# Minibinder mutants against an isochorismatase-like domain-containing protein

The target is an isochorismatase-like domain-containing protein from Planctomycetota.

Target sequence: MRLNPYHSALCVIDVQEKLIPTIPSGQHITTECCRLIESAYLFDTPVLVTEQYPKGLGATVAPIAMKLIHQKAIEKLSFSCCGTSNFLDQIPQDVETLIVCGIETHICVAQTVLDVLQLGFRVCIAVDAVGSRREDDHTVALRRLEGSGAVLSTTEAILFELCATAENPSFKKLQRLVAK

Starting binder sequence: LEQDLRLFQFQAEKAAKPMPEGDAARLREFNAQFVEILRTSDDPEDEAEEFIRRYREEHGGSYPPESRAPLEQFLAFLEQLVERFRRERAAAQ

In silico complex, binder last:
């Protein structure tokens, strides 16, 4: 499966103020999510953002929230993003592939990925932009999700697939983004 | 194939959702014929492309204004789906 930049959407799952501090790789995940968001805007890839019970768990972390343009987080109480019709309704009609990042790999990420695979979407997971409190939960979840049909990739690989060619007008902006 | 048909069904119902029931029923009839072409035709990609083209020409204008944008978005999605099938078949050769 190759990513098709105008048939993909980025899903940023539950990267929230009270959750991220509990994740050992939380700062790294946040940085990679920001890179994915910036590149999505560079290549006109739709972005969807979710928040689990933000009244209790806080809002999307500031570094990510500051990168969002005209985005309102989709609030949910279900662990799967598919448990709210608001998430599914906001996926544009022409999207075939969901690029997934966020937390936790084995809970909201896993349940969302399994649900959208069942709906017929292709899924690409940025493995350096997902995480869990415990490494075993993260590692086992990735293996389970790959065995279920998700493609495992990394942030940089995804960014370059969205760009497709060095002739892209946004290529220099992409180079600056990955040099950080 | 079956994953792509599941996505097709999800997107088909999503396109029908804002339409009046009569227009939604028309779209579901079109969708059933489209799936039949993909499953039974000796040349499914070419027949599906021609089926979409004819439908847009012959029936697109008879939809009321509120149904035209959802219809056009869905027909464009189907063209993308057929093109992907064509590429995948070529890669398997």
């Amino acid at each position: 499966m190759r990513l098709n930049p105008y048939h993909s959407a980025l899903c940023v799952i539950d990267v929230q103020e009270k959750l991220i501090p509990t994740i050992p790789s939380g700062q790294h995940i946040t940085t990679e999510c920001c890179r994915l968001i910036e590149s999505a805007y560079l290549f006109d890839t739709p972005v969807l953002v979710t928040e689990q019970y933000p009244k209790g768990l806080g809002a999307t972390v500031a570094p990510i929230a500051m990168k969002l343009i005209h985005q309102k987080a989709i609030e949910k109480l279900s662990f799967s993003c598919c448990g709210t019709s608001n998430f599914l309704d906001q996926i544009p009609q022409d999207v075939e592939t969901l690029i997934v990042c966020g937390i936790e790999t084995h809970i909201c990420v896993a349940q969302t990925v399994l649900d959208v695979l069942q709906l017929g979407f292709r899924v690409c997971i940025a493995v350096d932009a997902v995480g869990s409190r415990r490494e075993d939960d993260h590692t086992v979840a990735l293996r389970r999700l790959e065995g279920s049909g998700a493609v495992l990739s990394t942030t940089e690989a995804i960014l370059f697939e969205l760009c497709a060619t060095a002739e892209n007008p946004s290529f220099k902006k992409l180079q600056r983004l990955v040099a950080k | 194939l079956e994953q792509d048909l599941r996505l097709f069904q999800f997107q088909a119902e999503k396109a029908a959702k804002p339409m009046p029931e009569g227009d939604a029923a028309r779209l579901r009839e079109f969708n059933a014929q489209f799936v039949e072409i993909l499953r039974t035709s000796d040349d499914p990609e070419d027949e599906a492309e021609e089926f979409i083209r004819r439908y847009r020409e012959e029936h697109g204008g008879s939809y009321p204004p509120e149904s035209r944008a959802p219809l056009e978005q869905f027909l464009a999605f189907l063209e993308q789906l057929v093109e992907r099938f064509r590429r995948e078949r070529a890669a398997a050769q």

All structures and binding outcomes here are computed predictions, not laboratory measurements.

## Helix 4 near target Glu96

How does the R84Q mutant compare with the starting design in its affinity for the target?

Result: It is predicted to fall short, so the start remains the working design. Binder Arg84, on helix 4, forms a salt bridge with target Glu96 while lying against the like-charged target Arg122. The mutant cannot be placed reliably on the target, but a neutral glutamine probably costs more in lost attraction than it saves in repulsion.

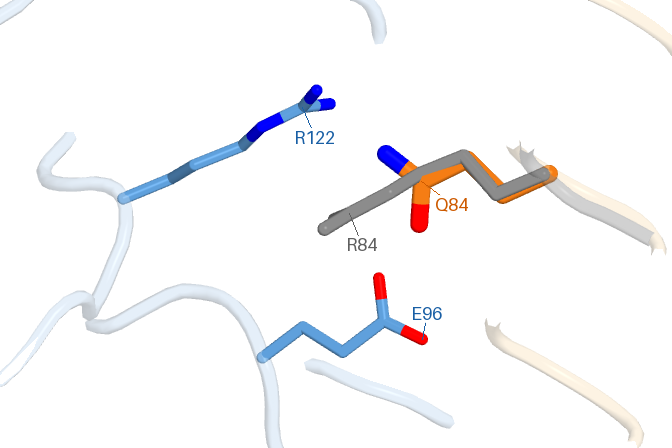
R84Q laid onto the earlier design's pose, with the old side chain gray, the new one orange, and target Glu96 and Arg122 blue. Only one of the repeated predictions is pictured each time, with dashes for its possible hydrogen bonds; only those that persist from model to model count as bonds in the text.

## Along helix 1

Is A15L worth making in the binder?

Result: Not for binding, as little change is expected, and alanine stays. Binder Ala15, on helix 1, only grazes target Gln93. The leucine mutant's pose is uncertain, so there is no telling whether the larger side chain finds a partner.

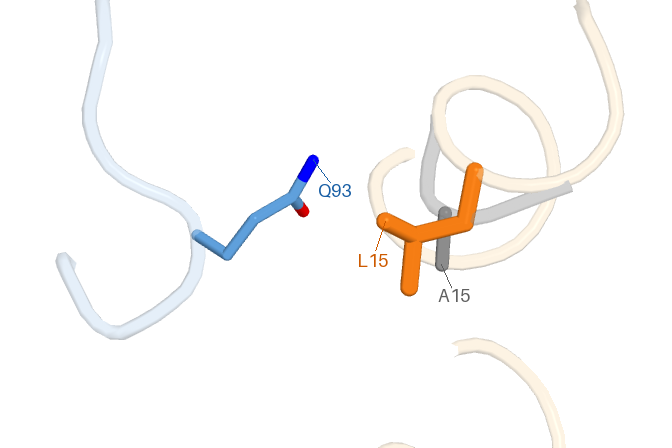
A15L beside target Gln93.

After the F10I mutation, does binding to the target go down?

Result: Yes, it is predicted to go down, and Phe10 is kept. This binder ring, on helix 1, rests against a hydrophobic patch of target Leu88, Leu119 and Phe121. The mutant has no dependable pose, but the smaller, β-branched isoleucine may be unable to span the same patch.

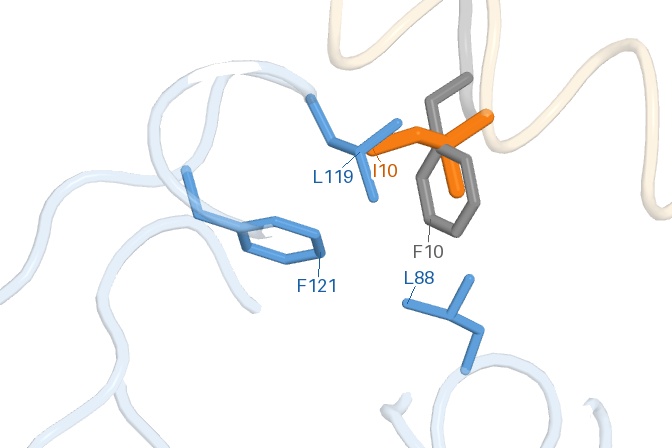
F10I with target Leu88, Leu119 and Phe121.

## Helix 4 and the target loops around His7 and Asp94

If I introduce Q80Y, does binding drop?

Result: No, predicted binding rises sharply, and this mutant becomes the working design. Binder Gln80 touches and hydrogen-bonds to target His7. Tyrosine gives up that bond, but lies against both target His7 and Glu96 and hydrogen-bonds to Glu96. One helical turn away, binder Phe77 gains contact with target Asp94, Val95 and Glu96. The ring and its hydroxyl appear to seat this stretch of helix 4 more fully on the target.

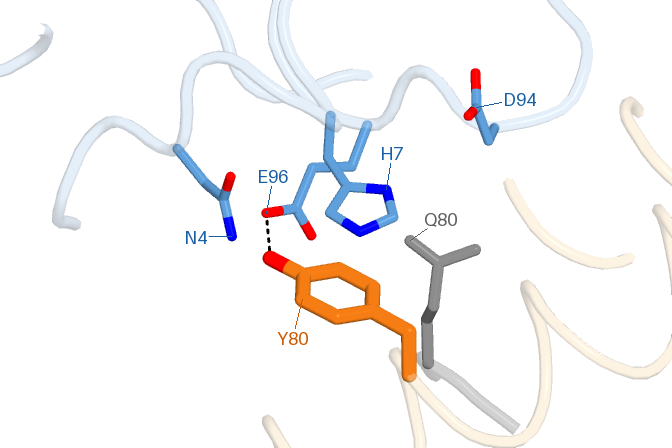
Q80Y with target Asn4, His7, Asp94 and Glu96.

Would ordering F77D give me a better binder than I have now?

Result: No, it is predicted to give a far worse one, so Phe77 stays. The binder's ring covers target Asp94, Val95 and Glu96. Although the mutant's placement is uncertain, aspartate removes that broad surface and would bring a negative charge toward two acidic residues, a likely source of repulsion.

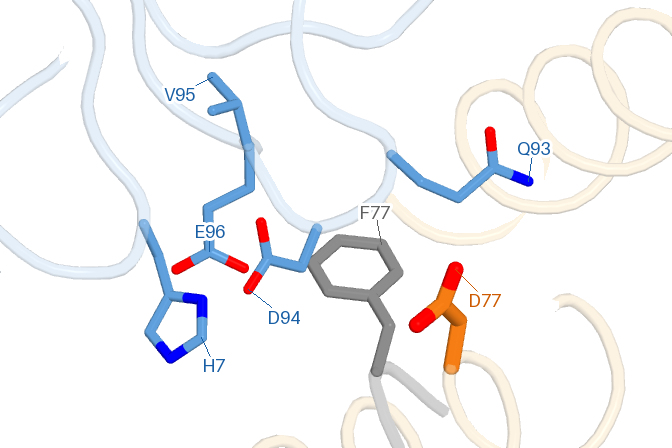
F77D with target His7, Gln93, Asp94, Val95 and Glu96.

How does F77Y compare with the working design in affinity?

Result: Its predicted affinity is lower, and it is set aside. Binder Tyr77 keeps target Asp94 but trades Val95 and Glu96 for His7. Elsewhere, binder Gln11 loses a backbone hydrogen bond to target Gln93, while binder Asp4 gains a salt bridge with target Arg122. The added polar hydroxyl may suit this site poorly and shift how the binder sits.

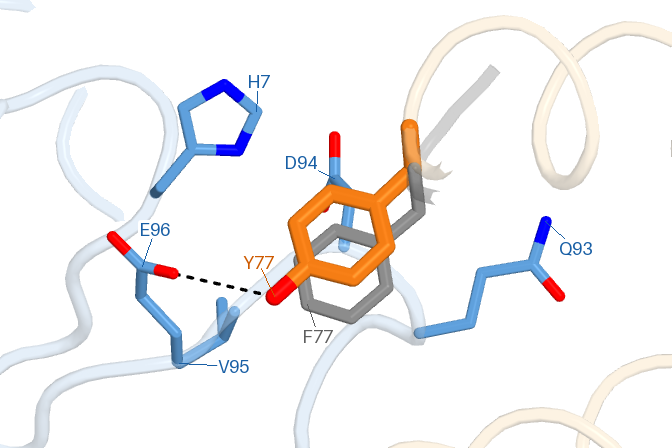
F77Y with target His7, Gln93, Asp94, Val95 and Glu96.

## Helix 1 and the target loops around Gln93 and Gly120

Is Q11K worth trying?

Result: Probably, yes. A gain in binding is predicted, and Q11K joins Q80Y in the working design. Binder Gln11 lies against target Gln93 and hydrogen-bonds to the backbone of Gln93 and Val95. Lysine preserves these contacts, adds a bond to the backbone of target Pro92 and reaches target Phe121. Its ammonium group plausibly suits the loop's backbone carbonyls, since it can donate hydrogen bonds in several directions.

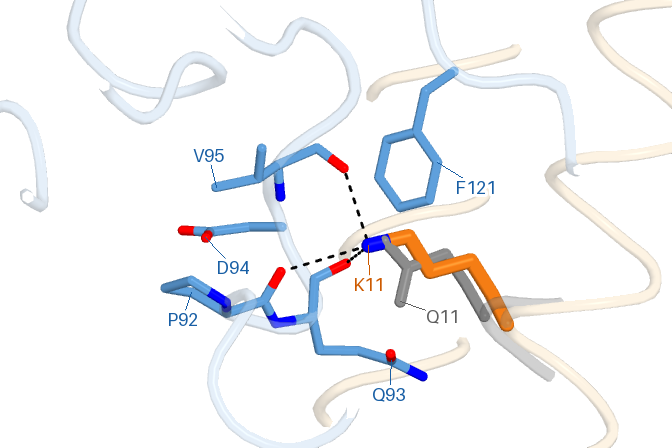
Q11K with target Pro92, Gln93, Asp94, Val95 and Phe121.

After the L7A mutation, does binding weaken?

Result: Yes, modelled binding weakens, and leucine is retained. Binder Leu7 nestles against target Glu96, Gly120 and Phe121, and its backbone hydrogen-bonds to that of target Leu119. Alanine keeps only Gly120. Binder Lys11 also loses target Phe121, and binder Lys14 shifts its packing from target Asp89 to Gln93. A methyl group is probably too small to fill the space that leucine occupies.

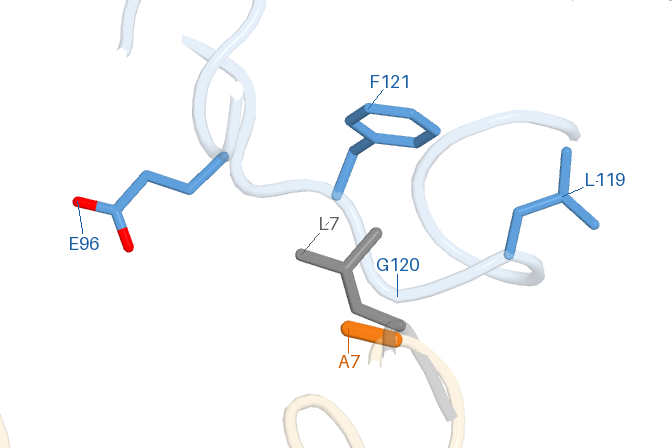
L7A with target Glu96, Leu119, Gly120 and Phe121.

## The target segment from Leu117 to Arg122

If I introduce E88Y, does binding go down?

Result: Yes, it drops in the prediction, so Glu88 stays. This binder residue, on helix 4, forms a salt bridge with Arg122 on a target strand. Tyrosine makes no lasting contact with the target, which suggests that negative charge is more useful here than aromatic surface.

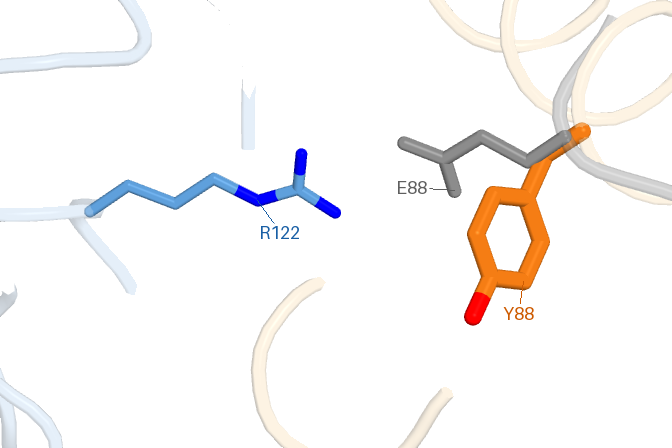
E88Y beside target Arg122.

Would R6W give me a better binder than the working design?

Result: No, a worse binder is predicted, and the mutation is dropped. Binder Arg6, on helix 1, hydrogen-bonds to the backbone of target Leu117 and Gln118, near the end of a helix. Tryptophan merely brushes target Gln118, Leu119 and Gly120. Its rigid ring apparently cannot stand in for a long, flexible hydrogen-bond donor.

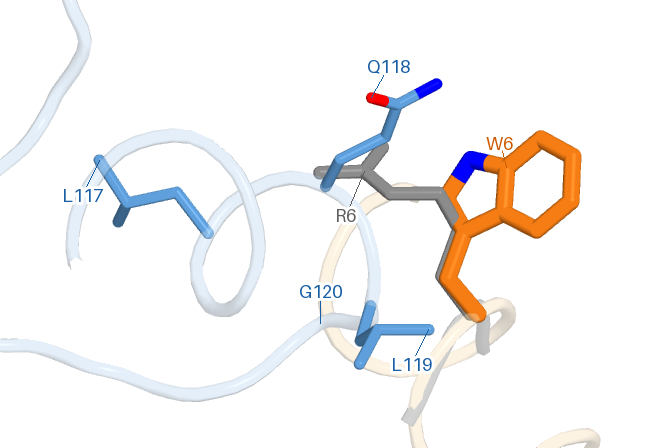
R6W with target Leu117, Gln118, Leu119 and Gly120.

## The target-facing side of helix 4

How does the affinity of F77L compare with that of the working design?

Result: The two are predicted to match closely, and Phe77 remains. In the working design, this binder ring meets target Asp94 and Glu96, whereas leucine meets only Asp94. Target Glu96 also loses its hydrogen bond with binder Tyr80 and its packing with binder Arg84, but gains packing with binder Leu81. Taken with the aspartate and tyrosine mutants, this suggests that being nonpolar matters more at position 77 than being aromatic.

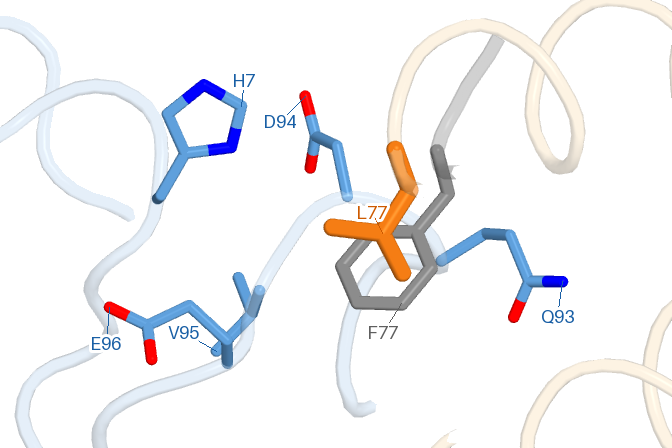
F77L with target His7, Gln93, Asp94, Val95 and Glu96.

Is Y80L a worthwhile mutation?

Result: Probably not, as binding is predicted to fall steeply, and Tyr80 is kept. Binder Leu80 still touches target His7, but lacks tyrosine's packing and hydrogen bond with target Glu96. Binder Phe77 loses Glu96 too, and a new salt bridge from binder Asp4 to target Arg122 does not make up the difference. Neither leucine nor glutamine spans His7 and Glu96, which may be why both trail tyrosine so far.

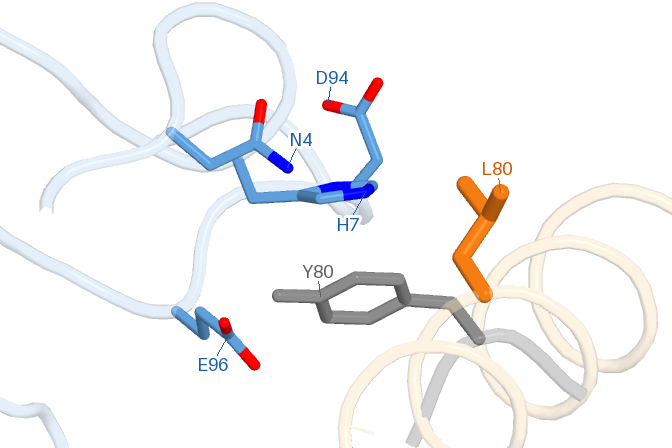
Y80L with target Asn4, His7, Asp94 and Glu96.

After the E88D mutation, does binding decline?

Result: No, predicted binding stays about level, and the working design keeps Glu88. Though shorter than glutamate, binder Asp88 still forms the salt bridge with target Arg122. Alongside the tyrosine mutant, this points to charge as the requirement, with some latitude in length.

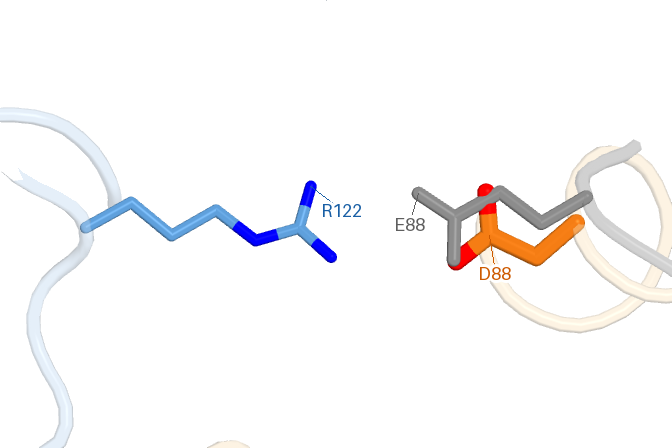
E88D beside target Arg122.

## Helices 1 and 4 around target Gly120 and Glu96

If I introduce R6D, does binding fall?

Result: Yes, a large fall is predicted, so Arg6 stays. Binder Asp6 loses arginine's hydrogen bonds to the backbone of target Leu117 and Gln118, and only skims Gln118, Leu119 and Gly120. Carbonyl oxygens at the end of a helix carry partial negative charge. Tryptophan forfeits the same bonds, but aspartate probably adds repulsion as well.

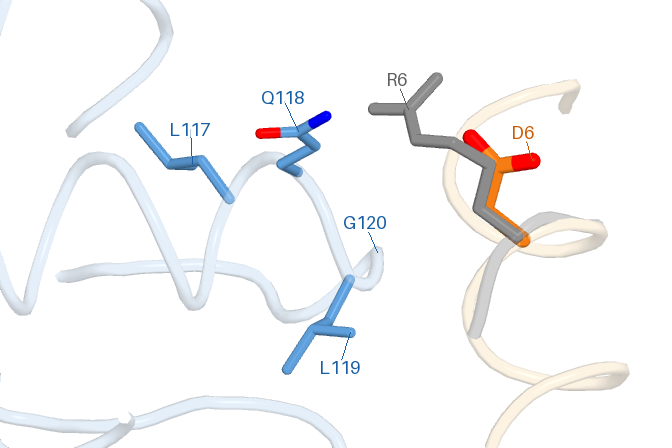
R6D with target Leu117, Gln118, Leu119 and Gly120.

Would ordering L81V give me a better binder?

Result: Yes, a better binder is predicted, and L81V enters the working design. At this helix 4 position, leucine and valine alike make only glancing contact with target Glu96. In the mutant, binder Asp4 comes close to the like-charged Glu96, and binder Lys11 loses its bond to target Pro92 and its contact with target Phe121. These changes do not explain the gain.

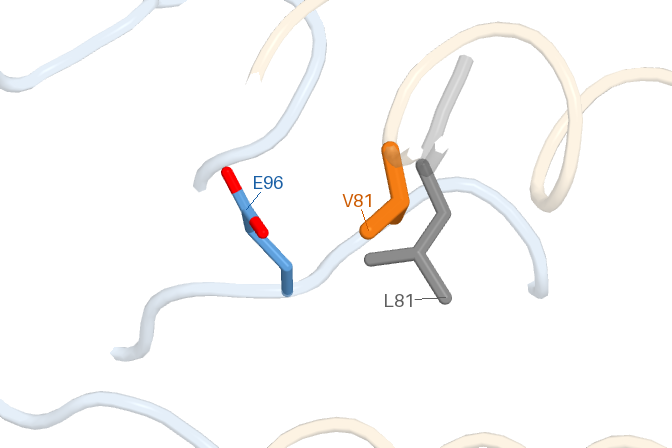
L81V beside target Glu96.

How does L7D compare with the working design in affinity?

Result: It is predicted to fall far short, and Leu7 remains. This binder leucine fits against target Glu96, Gly120 and Phe121, with a backbone hydrogen bond to target Leu119. No reliable pose emerges for the mutant. Like alanine, aspartate removes nonpolar bulk, and it would presumably also place a poorly solvated negative charge next to Glu96.

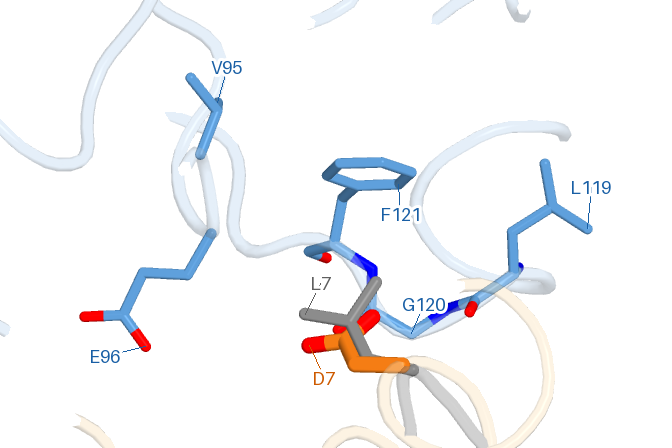
L7D laid onto the earlier design's pose, with target Val95, Glu96, Leu119, Gly120 and Phe121.

## The whole interface

The best design of the series is Q11K+Q80Y+L81V. It is predicted to bind far better than the start, and its interface is modelled with confidence.

Final binder sequence: LEQDLRLFQFKAEKAAKPMPEGDAARLREFNAQFVEILRTSDDPEDEAEEFIRRYREEHGGSYPPESRAPLEQFLAFLEYVVERFRRERAAAQ

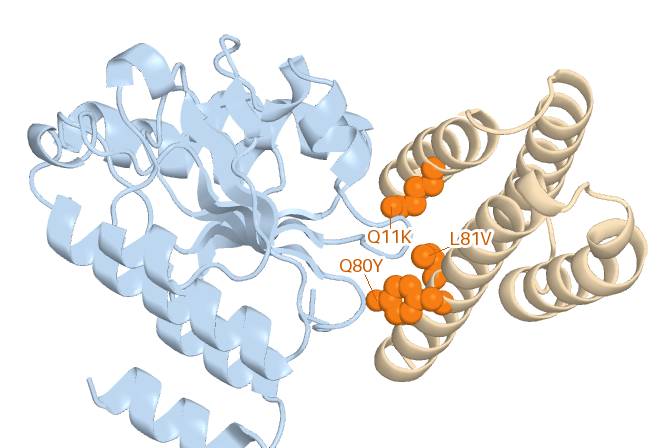
The final complex, with the target pale blue, the binder pale orange and the side chains that differ from the start as orange spheres.

On binder helix 1, the predictions favor large nonpolar side chains flanked by positively charged hydrogen-bond donors. Leu7 and Phe10 cover the surface around target Leu119 and Phe121, while binder Arg6 and Lys11 bond to the target's backbone. Binder Gln3, Lys14 and Lys17 also make polar contacts, though no mutant tests them.

On binder helix 4, the predictions strongly favor tyrosine at 80, spanning target His7 and Glu96. They also favor phenylalanine or leucine at 77, arginine at 84 for target Glu96, and either acidic residue at 88 for target Arg122. Valine is preferred to leucine at 81, for reasons that remain unclear.

Above all, the predictions argue against aspartate at binder positions 6, 7 and 77, which face backbone carbonyls or acidic side chains, and against giving up Tyr80. They also disfavor shrinking Leu7 or Phe10, adding a hydroxyl to Phe77, neutralizing Arg84, and trading Arg6 or Glu88 for an aromatic ring.